User: The target is an iron complex transport system ATP-binding protein from the Terrabacteria group: MRPEVLRANGLAVGYRVRRRASTVLSEVDLGLHAGELVCLLGVNGTGKSTLMRTLAGMQPPLAGSVDLTGVPLAGLSRVERARRLAVVLTTRIQVGNLRGIDLVELGRAPYTGWSGTLGAADKVIVREALALAGAESLAERMLDELSDGERQRLMVARALAQQPDVLLLDEPTAFLDAPRRAELTAMLRGLGRATRLAVLLSTHDVELALRNADVVWLVLPGGSVVAGAPEDLVLDGVLERAFGGRDHTFDPLAGGFQVRAQTHGTARVTGAGDELTEVWTRRALQRCGYRIDDTAAVAEVEVGWHRTADGHRWKVSTPGGNSEHDSLAGVVDTVRRTPPRSATDGR

The starting minibinder is: MTDKELKEALKKMLSTNRGRMEFFDAASMYIANGSDEYILDILADDFVEEFEEFAKFLGLSKPNKKQKKKLKKAFKKLSKEFKKEELKR

The predicted pose of the binder on its target:
Amino acid sequence: MRPEVLRANGLAVGYRVRRRASTVLSEVDLGLHAGELVCLLGVNGTGKSTLMRTLAGMQPPLAGSVDLTGVPLAGLSRVERARRLAVVLTTRIQVGNLRGIDLVELGRAPYTGWSGTLGAADKVIVREALALAGAESLAERMLDELSDGERQRLMVARALAQQPDVLLLDEPTAFLDAPRRAELTAMLRGLGRATRLAVLLSTHDVELALRNADVVWLVLPGGSVVAGAPEDLVLDGVLERAFGGRDHTFDPLAGGFQVRAQTHGTARVTGAGDELTEVWTRRALQRCGYRIDDTAAVAEVEVGWHRTADGHRWKVSTPGGNSEHDSLAGVVDTVRRTPPRSATDGR
Amino acid sequence: MTDKELKEALKKMLSTNRGRMEFFDAASMYIANGSDEYILDILADDFVEEFEEFAKFLGLSKPNKKQKKKLKKAFKKLSKEFKKEELKR
Repeated sequence: MRPEVLRANGLAVGYRVRRRASTVLSEVDLGLHAGELVCLLGVNGTGKSTLMRTLAGMQPPLAGSVDLTGVPLAGLSRVERARRLAVVLTTRIQVGNLRGIDLVELGRAPYTGWSGTLGAADKVIVREALALAGAESLAERMLDELSDGERQRLMVARALAQQPDVLLLDEPTAFLDAPRRAELTAMLRGLGRATRLAVLLSTHDVELALRNADVVWLVLPGGSVVAGAPEDLVLDGVLERAFGGRDHTFDPLAGGFQVRAQTHGTARVTGAGDELTEVWTRRALQRCGYRIDDTAAVAEVEVGWHRTADGHRWKVSTPGGNSEHDSLAGVVDTVRRTPPRSATDGR
Repeated sequence: MTDKELKEALKKMLSTNRGRMEFFDAASMYIANGSDEYILDILADDFVEEFEEFAKFLGLSKPNKKQKKKLKKAFKKLSKEFKKEELKR
């Protein structure tokens, strides 16, 4: 049972222009718990950054309140807030003329007062923060010499030097390729296990969030936010409703998005022993517009596969005939000759 | 406080780790949110509040309303200059 360290109470967020309020999200009632990794998901322009700024105390709410470690956020001084909550931004901002350790030492500011001198204890905390972020080797490097992923690790280390209860990251993987995104997210998850740090991460990478989050906060059309385990949001169909579009849909079995148009009929796939080949055979047929139904009594396309000494062999049966291929490219070429079902007038 | 004291206190604040952290975080937030003037104005108000605490630490009286406006203007100018320097890199 983990304590709640951040709580939104009937929260509405947005902005005021000339006494008019423009509400972006409303009736937000959500909690973040110690050791938890939460991913905030939503379509761009739905208010994720506005919510993050409001939770961080950097923008006033339109209504409701935020509690940080059981205390109203509005009642905390900036120092008291900085000792409890740290924020990490996108790494595109370069801070030249600093070594990695110089950046991380700034995280001790809430504890050094206006005198600004780091004591021996502060230096230990800085080194511990570097270690937790996997950034010890970056300490003596200049920030402008580092990759986006390396800089982001140092920004996390700086935040950890504040010794917070809550870490908020706004799109921390936006400029990272997929392997670097996975590495950063795995490190953040490890922090929850290694410490009691609660982490809230906003991202557009739905598949990464589904893989790694303990809880997803999902922004819905209309400006509400729901929370649940990633698997529950998939099973309930909530994720598909939030992200589904005219041209694509969420595939709950694959955990990802696919082209919506099922322009063809059904396909049946048979093969044994090699799960990787089966998955990618199915994906190839789905890309061609087929729905996979292994139980169908009649399928417009049947694809069987088996291993050979030299790799794999696919046998394809279509209304136009049978063929064999040594690659999925060949399978695709053959099945593309079968016209779309709507074009064949309901045959 | 006097205008001379205001200028010297601001320079001194920004030479401290706490002052640098507060400025760096605010300026970075401004840039990360598309250099939004609405956000910059909020951050400027926050900066003035931090300056008031620093002035108290130095034993100085609180800035008056005109001096607070000068501080907000200075913060916004420094944040925009920080943005220009980061874009050159």

Where do they meet?

Advisor: Mostly along the binder's second and third helices. Binder Met13, Thr16, Arg18, Phe54 and Phe57 gather around target Trp114, while binder Met21, Phe24 and Met29 lie against target Leu106, Val95 and Met58, respectively. Salt bridges join binder Asp25 to target Arg158 and binder Asp46 to target Arg78. All structures and binding outcomes here are computer predictions, not measurements.

User: With that as the working design, what does F57I do?

Advisor: F57I is expected to be a weaker binder. Binder Phe57, in the third helix, rests against target Trp114, and with isoleucine the complex cannot be placed reliably. A short, branched side chain may be a poor substitute for a flat ring beside tryptophan.

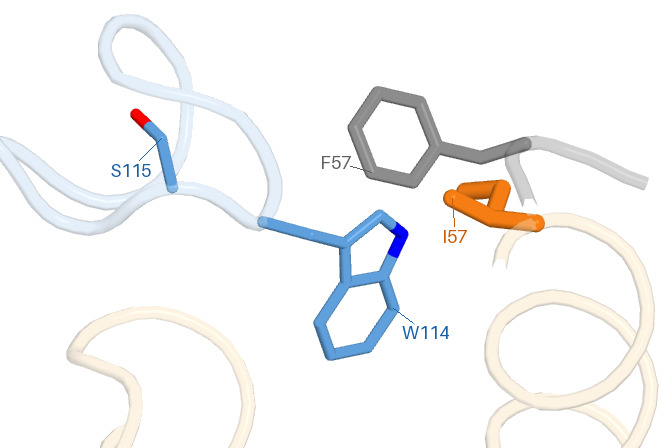
F57I beside target Trp114 and Ser115, with the old side chain in gray, the new one in orange and target residues in blue. Each close-up shows one of several predicted models, with close polar atoms joined by dashes; a bond that most other predictions lack is treated as absent in the text.

User: What about E49D?

Advisor: Predicted binding is about the same, so the edit is left out. Binder Glu49, also in the third helix, only grazes target Arg78, whereas the shorter aspartate forms a salt bridge with it. Such bridges compete with water, which may explain the lack of gain.

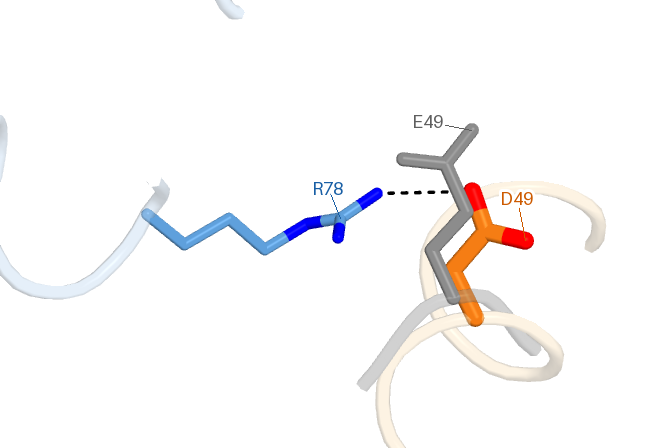
E49D beside target Arg78.

User: And R18Y+G19W+A32L?

Advisor: This variant is expected to bind more weakly. In the binder's second helix, Tyr18 keeps arginine's contacts with target Ala109 and Trp114 and adds Val79. Binder Trp19 hardly reaches Trp114, much like the glycine, while Leu32 meets target Leu89 and Thr91 where alanine had no lasting contact. The added packing does not explain the decline.

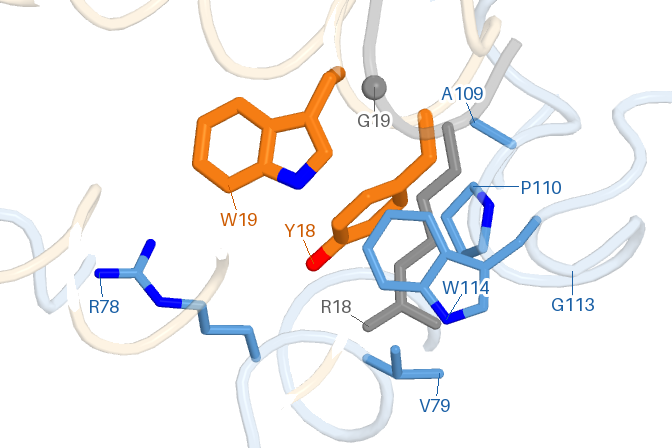
R18Y and G19W with target Val79, Ala109 and Trp114.

User: How does F57K fare?

Advisor: A weaker binder is expected. The ring lying against target Trp114 gives way to a flexible, charged chain, and no dependable bound arrangement emerges. Together with the isoleucine result, this suggests that binder position 57 prefers an aromatic residue.

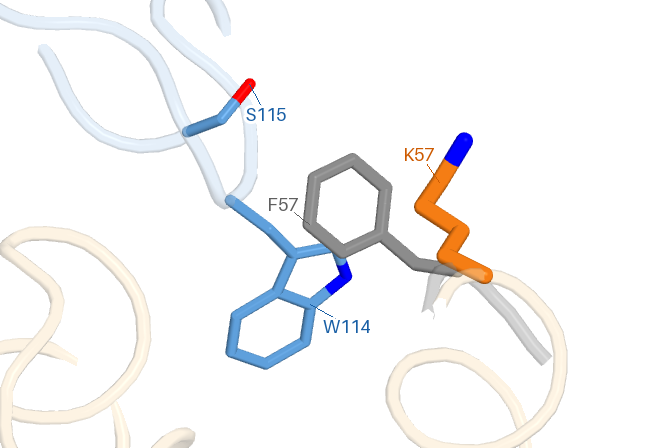
F57K near target Trp114 and Ser115.

User: What happens with D46H+F54Y+F57M?

Advisor: It is expected to be a weaker binder, so the working design is still the starting sequence. Binder His46 exchanges the salt bridge to target Arg78 for contact with target Met58. Binder Tyr54 and Met57 both touch target Trp114, as the phenylalanines do. Losing the ring at 57 could contribute, but these third-helix edits cannot be judged separately.

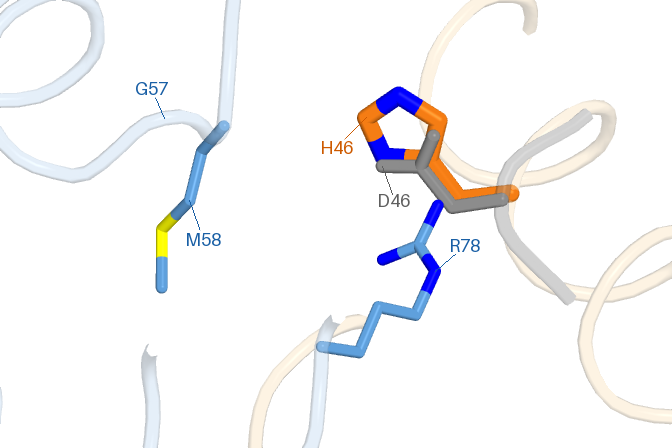
D46H with target Gly57, Met58 and Arg78.

User: What does E86D do?

Advisor: It is expected to bind about equally well and is not kept. Binder Glu86, in the fourth helix, lies against target Gln94. Aspartate instead touches target Arg92 and hydrogen-bonds to the Ile93 backbone, apparently an even trade along this target loop.

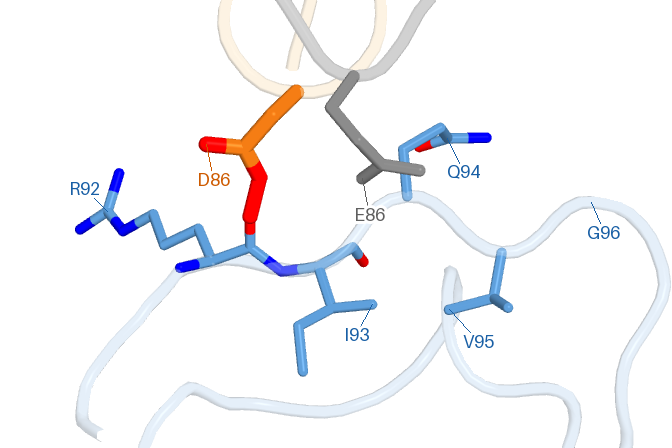
E86D beside target Arg92 through Gly96.

User: And F24W?

Advisor: F24W is expected to be a much stronger binder, and it becomes the working design. Binder Phe24, in the second helix, rests on target Val95. Tryptophan keeps that contact, extends to target Thr91, Ile93, Gln94 and Met155, and hydrogen-bonds to the Gln94 backbone. Binder Asn17 also gains contact with target Leu98. The larger ring probably fills the space beside the loop better, and its NH offers a hydrogen-bond donor that phenylalanine lacks.

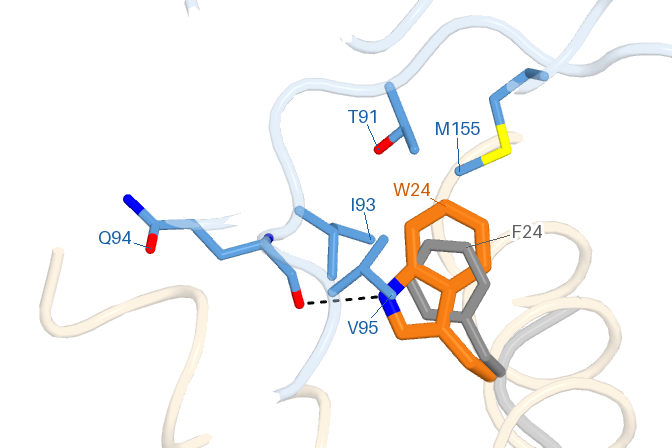
F24W with target Thr91, Ile93, Gln94, Val95 and Met155, the old binder overlaid on the new pose.

User: How does R18A+D46K+E50Q compare with that?

Advisor: It is expected to be a far weaker binder. In the working design, binder Arg18 lies against target Ala109 and Trp114 and hydrogen-bonds to the Gly113 backbone, while binder Asp46 and Glu50 pair with target Arg78. The variant has no reliable placement. Plausibly, alanine leaves a gap, and replacing the acids with lysine and glutamine turns attraction to Arg78 into repulsion, though each edit's share is unknown.

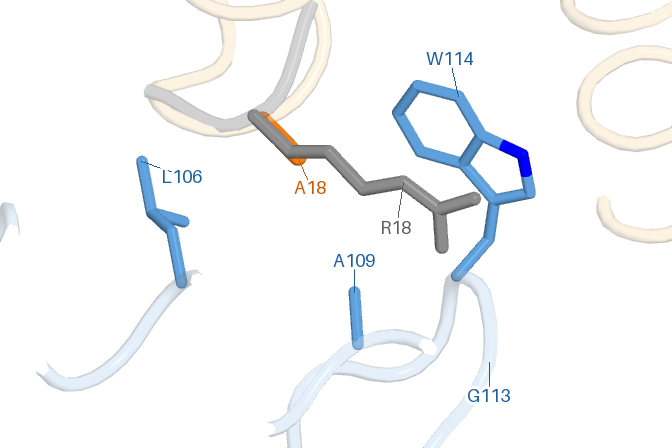
R18A with target Leu106, Ala109, Gly113 and Trp114, the variant overlaid on the earlier design's pose.

User: What about R18W+I31Q+R89D?

Advisor: Much weaker binding is expected here too. Binder Trp18 spreads across target Arg78, Val79, Ala82, Ala109, Pro110 and Trp114 but loses the hydrogen bond to Gly113. Binder Gln31, in the second helix, gives up target Ile93, and the terminal Asp89 gives up target Gln94.

Elsewhere, binder Thr16 gains target Trp114, binder Asn17 leaves target Leu98, and binder Met21 moves from target Leu103 and Leu106 to Ala109 and Pro110. Together, the edits seem to shift the binder into a poorer fit.

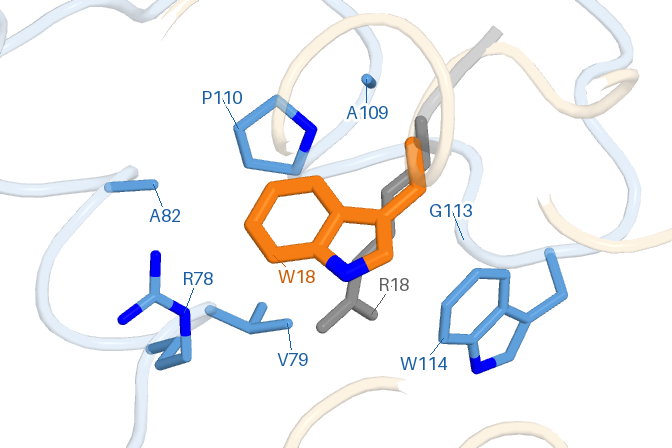
R18W with target Arg78, Val79, Ala109, Gly113 and Trp114, the old binder overlaid on the new pose.

User: And I39V+D46L+F57Y?

Advisor: This is expected to be a stronger binder, and all three edits join F24W in the working design. Binder Val39 only brushes target Arg53, against which isoleucine sits closely, and binder Asn33 loses its packing there too. Binder Leu46 trades the Arg78 salt bridge for nonpolar contact with target Met58. Binder Tyr57 stays against target Trp114 and Ser115, consistent with an aromatic preference. Leucine beside methionine is a plausible benefit, but no edit can be credited alone.

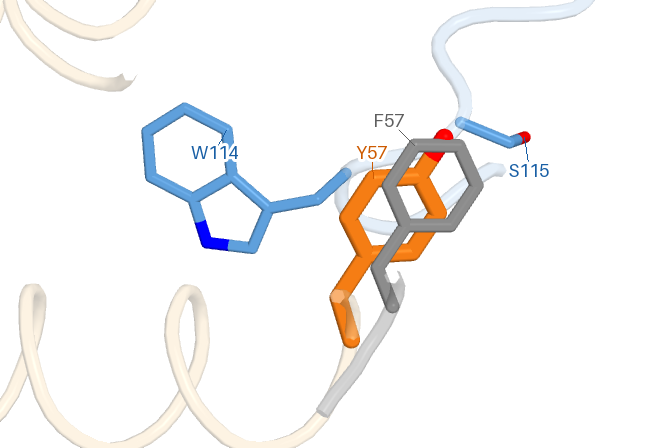
F57Y beside target Trp114 and Ser115.

User: What does E86Q do?

Advisor: The expectation is a weaker binder. Binder Gln86 keeps glutamate's contact with target Ile93 and adds packing and a backbone hydrogen bond at Gln94. However, binder Asn17 loses target Leu98, a change elsewhere that may outweigh the local gain.

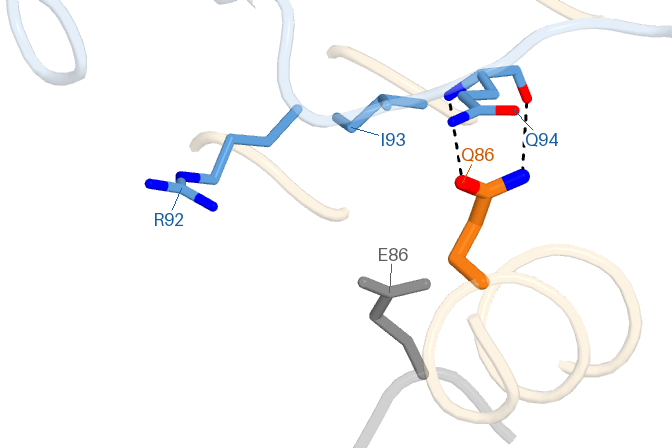
E86Q with target Arg92, Ile93 and Gln94.

User: How about N33S+E86Q+R89Q?

Advisor: Expected binding is essentially unchanged, and the working design stays. Binder Ser33, in the second helix, loses asparagine's hydrogen bond to target Arg53, while binder Val39 settles against that arginine, perhaps compensating. Binder Gln86 still touches target Ile93, and binder Gln89, like the arginine it replaces, only skims target Gln94.

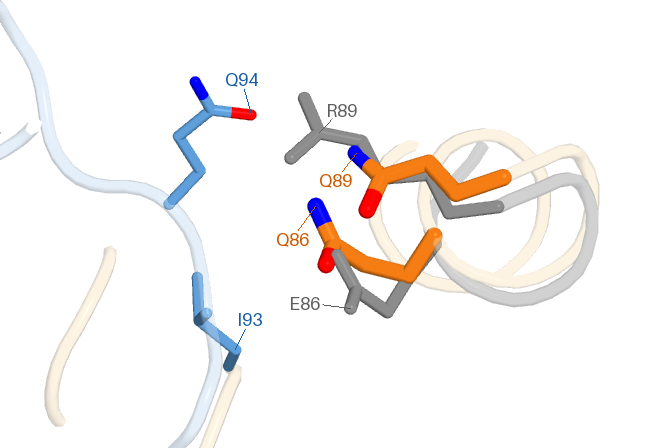
E86Q and R89Q near target Ile93 and Gln94.

User: What happens with M29F?

Advisor: M29F is expected to be a weaker binder. From the second helix, phenylalanine meets target Arg53, Met58 and Leu89, just as methionine does. Binder Asn33 gains a hydrogen bond to target Ser49 and binder Val39 gains target Arg53, but binder Asn17 and Met21 lose target Leu98 and Leu103, respectively. The rigid ring may nudge the helix where flexible methionine adapts.

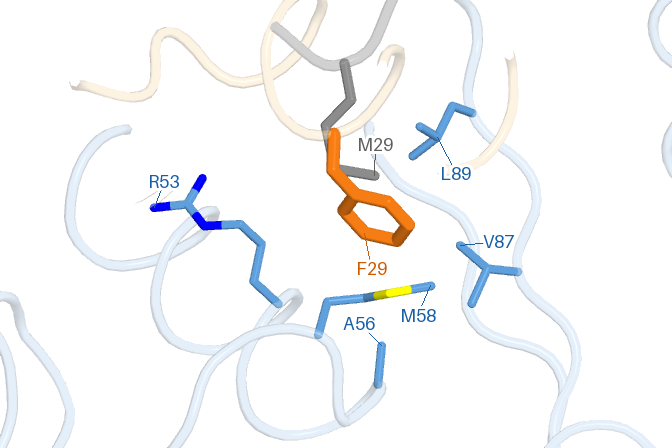
M29F among target Arg53, Ala56, Met58, Val87 and Leu89.

User: And R20K+D36N+E86Q?

Advisor: It is expected to be a comparable binder and is not adopted. Binder positions 20, in the second helix, and 36, in a loop, have no lasting target contact before or after. Binder Gln86 keeps target Ile93 and hydrogen-bonds to the Gln94 backbone. Binder Asn17 holds on to target Leu98, possibly explaining the difference from E86Q alone.

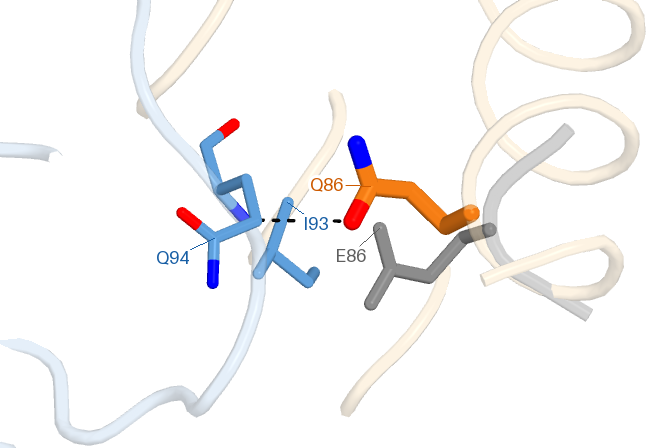
E86Q beside target Ile93 and Gln94.

User: Which design comes out best overall?

Advisor: The one carrying F24W+I39V+D46L+F57Y, expected to be a much stronger binder than the start, with a confidently predicted interface: MTDKELKEALKKMLSTNRGRMEFWDAASMYIANGSDEYVLDILADLFVEEFEEFAKYLGLSKPNKKQKKKLKKAFKKLSKEFKKEELKR

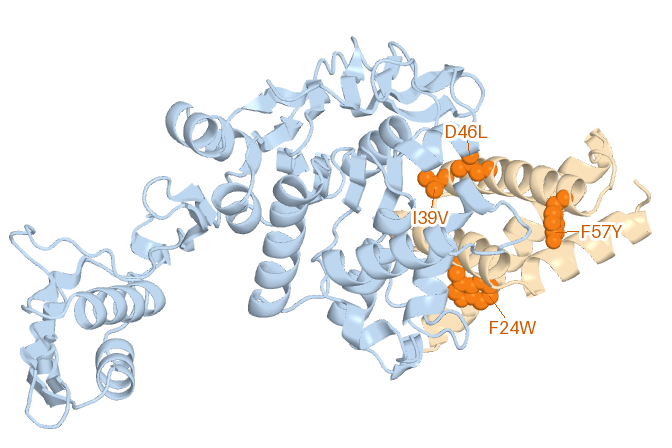
The whole final complex, with the target in pale blue, the binder in pale orange and side chains that differ from the start as orange spheres.

User: What does this target want from a binder?

Advisor: The predictions most clearly favor tryptophan at binder position 24, against the target loop from Ile93 to Val95. Around target Trp114, they favor phenylalanine or tyrosine at binder 57, alongside Met13, Phe54 and Arg18. Flexible methionine suits binder 29, and leucine suits 46, at least together with Val39 and Tyr57.

The modelled interface also uses binder Met21 against a largely nonpolar patch, binder Asp25 against target Arg158, and binder Glu49 and Glu50 against target Arg78. Contact between binder Asn17 and target Leu98 looks worth preserving, since variants that lose it are predicted to be weaker.

The predictions disfavor isoleucine or lysine at binder 57, phenylalanine at 29 and E86Q alone, as well as the combinations that replace Arg18, including the one that also puts lysine near target Arg78. They give little reason to add bulk or contacts at the expense of existing packing.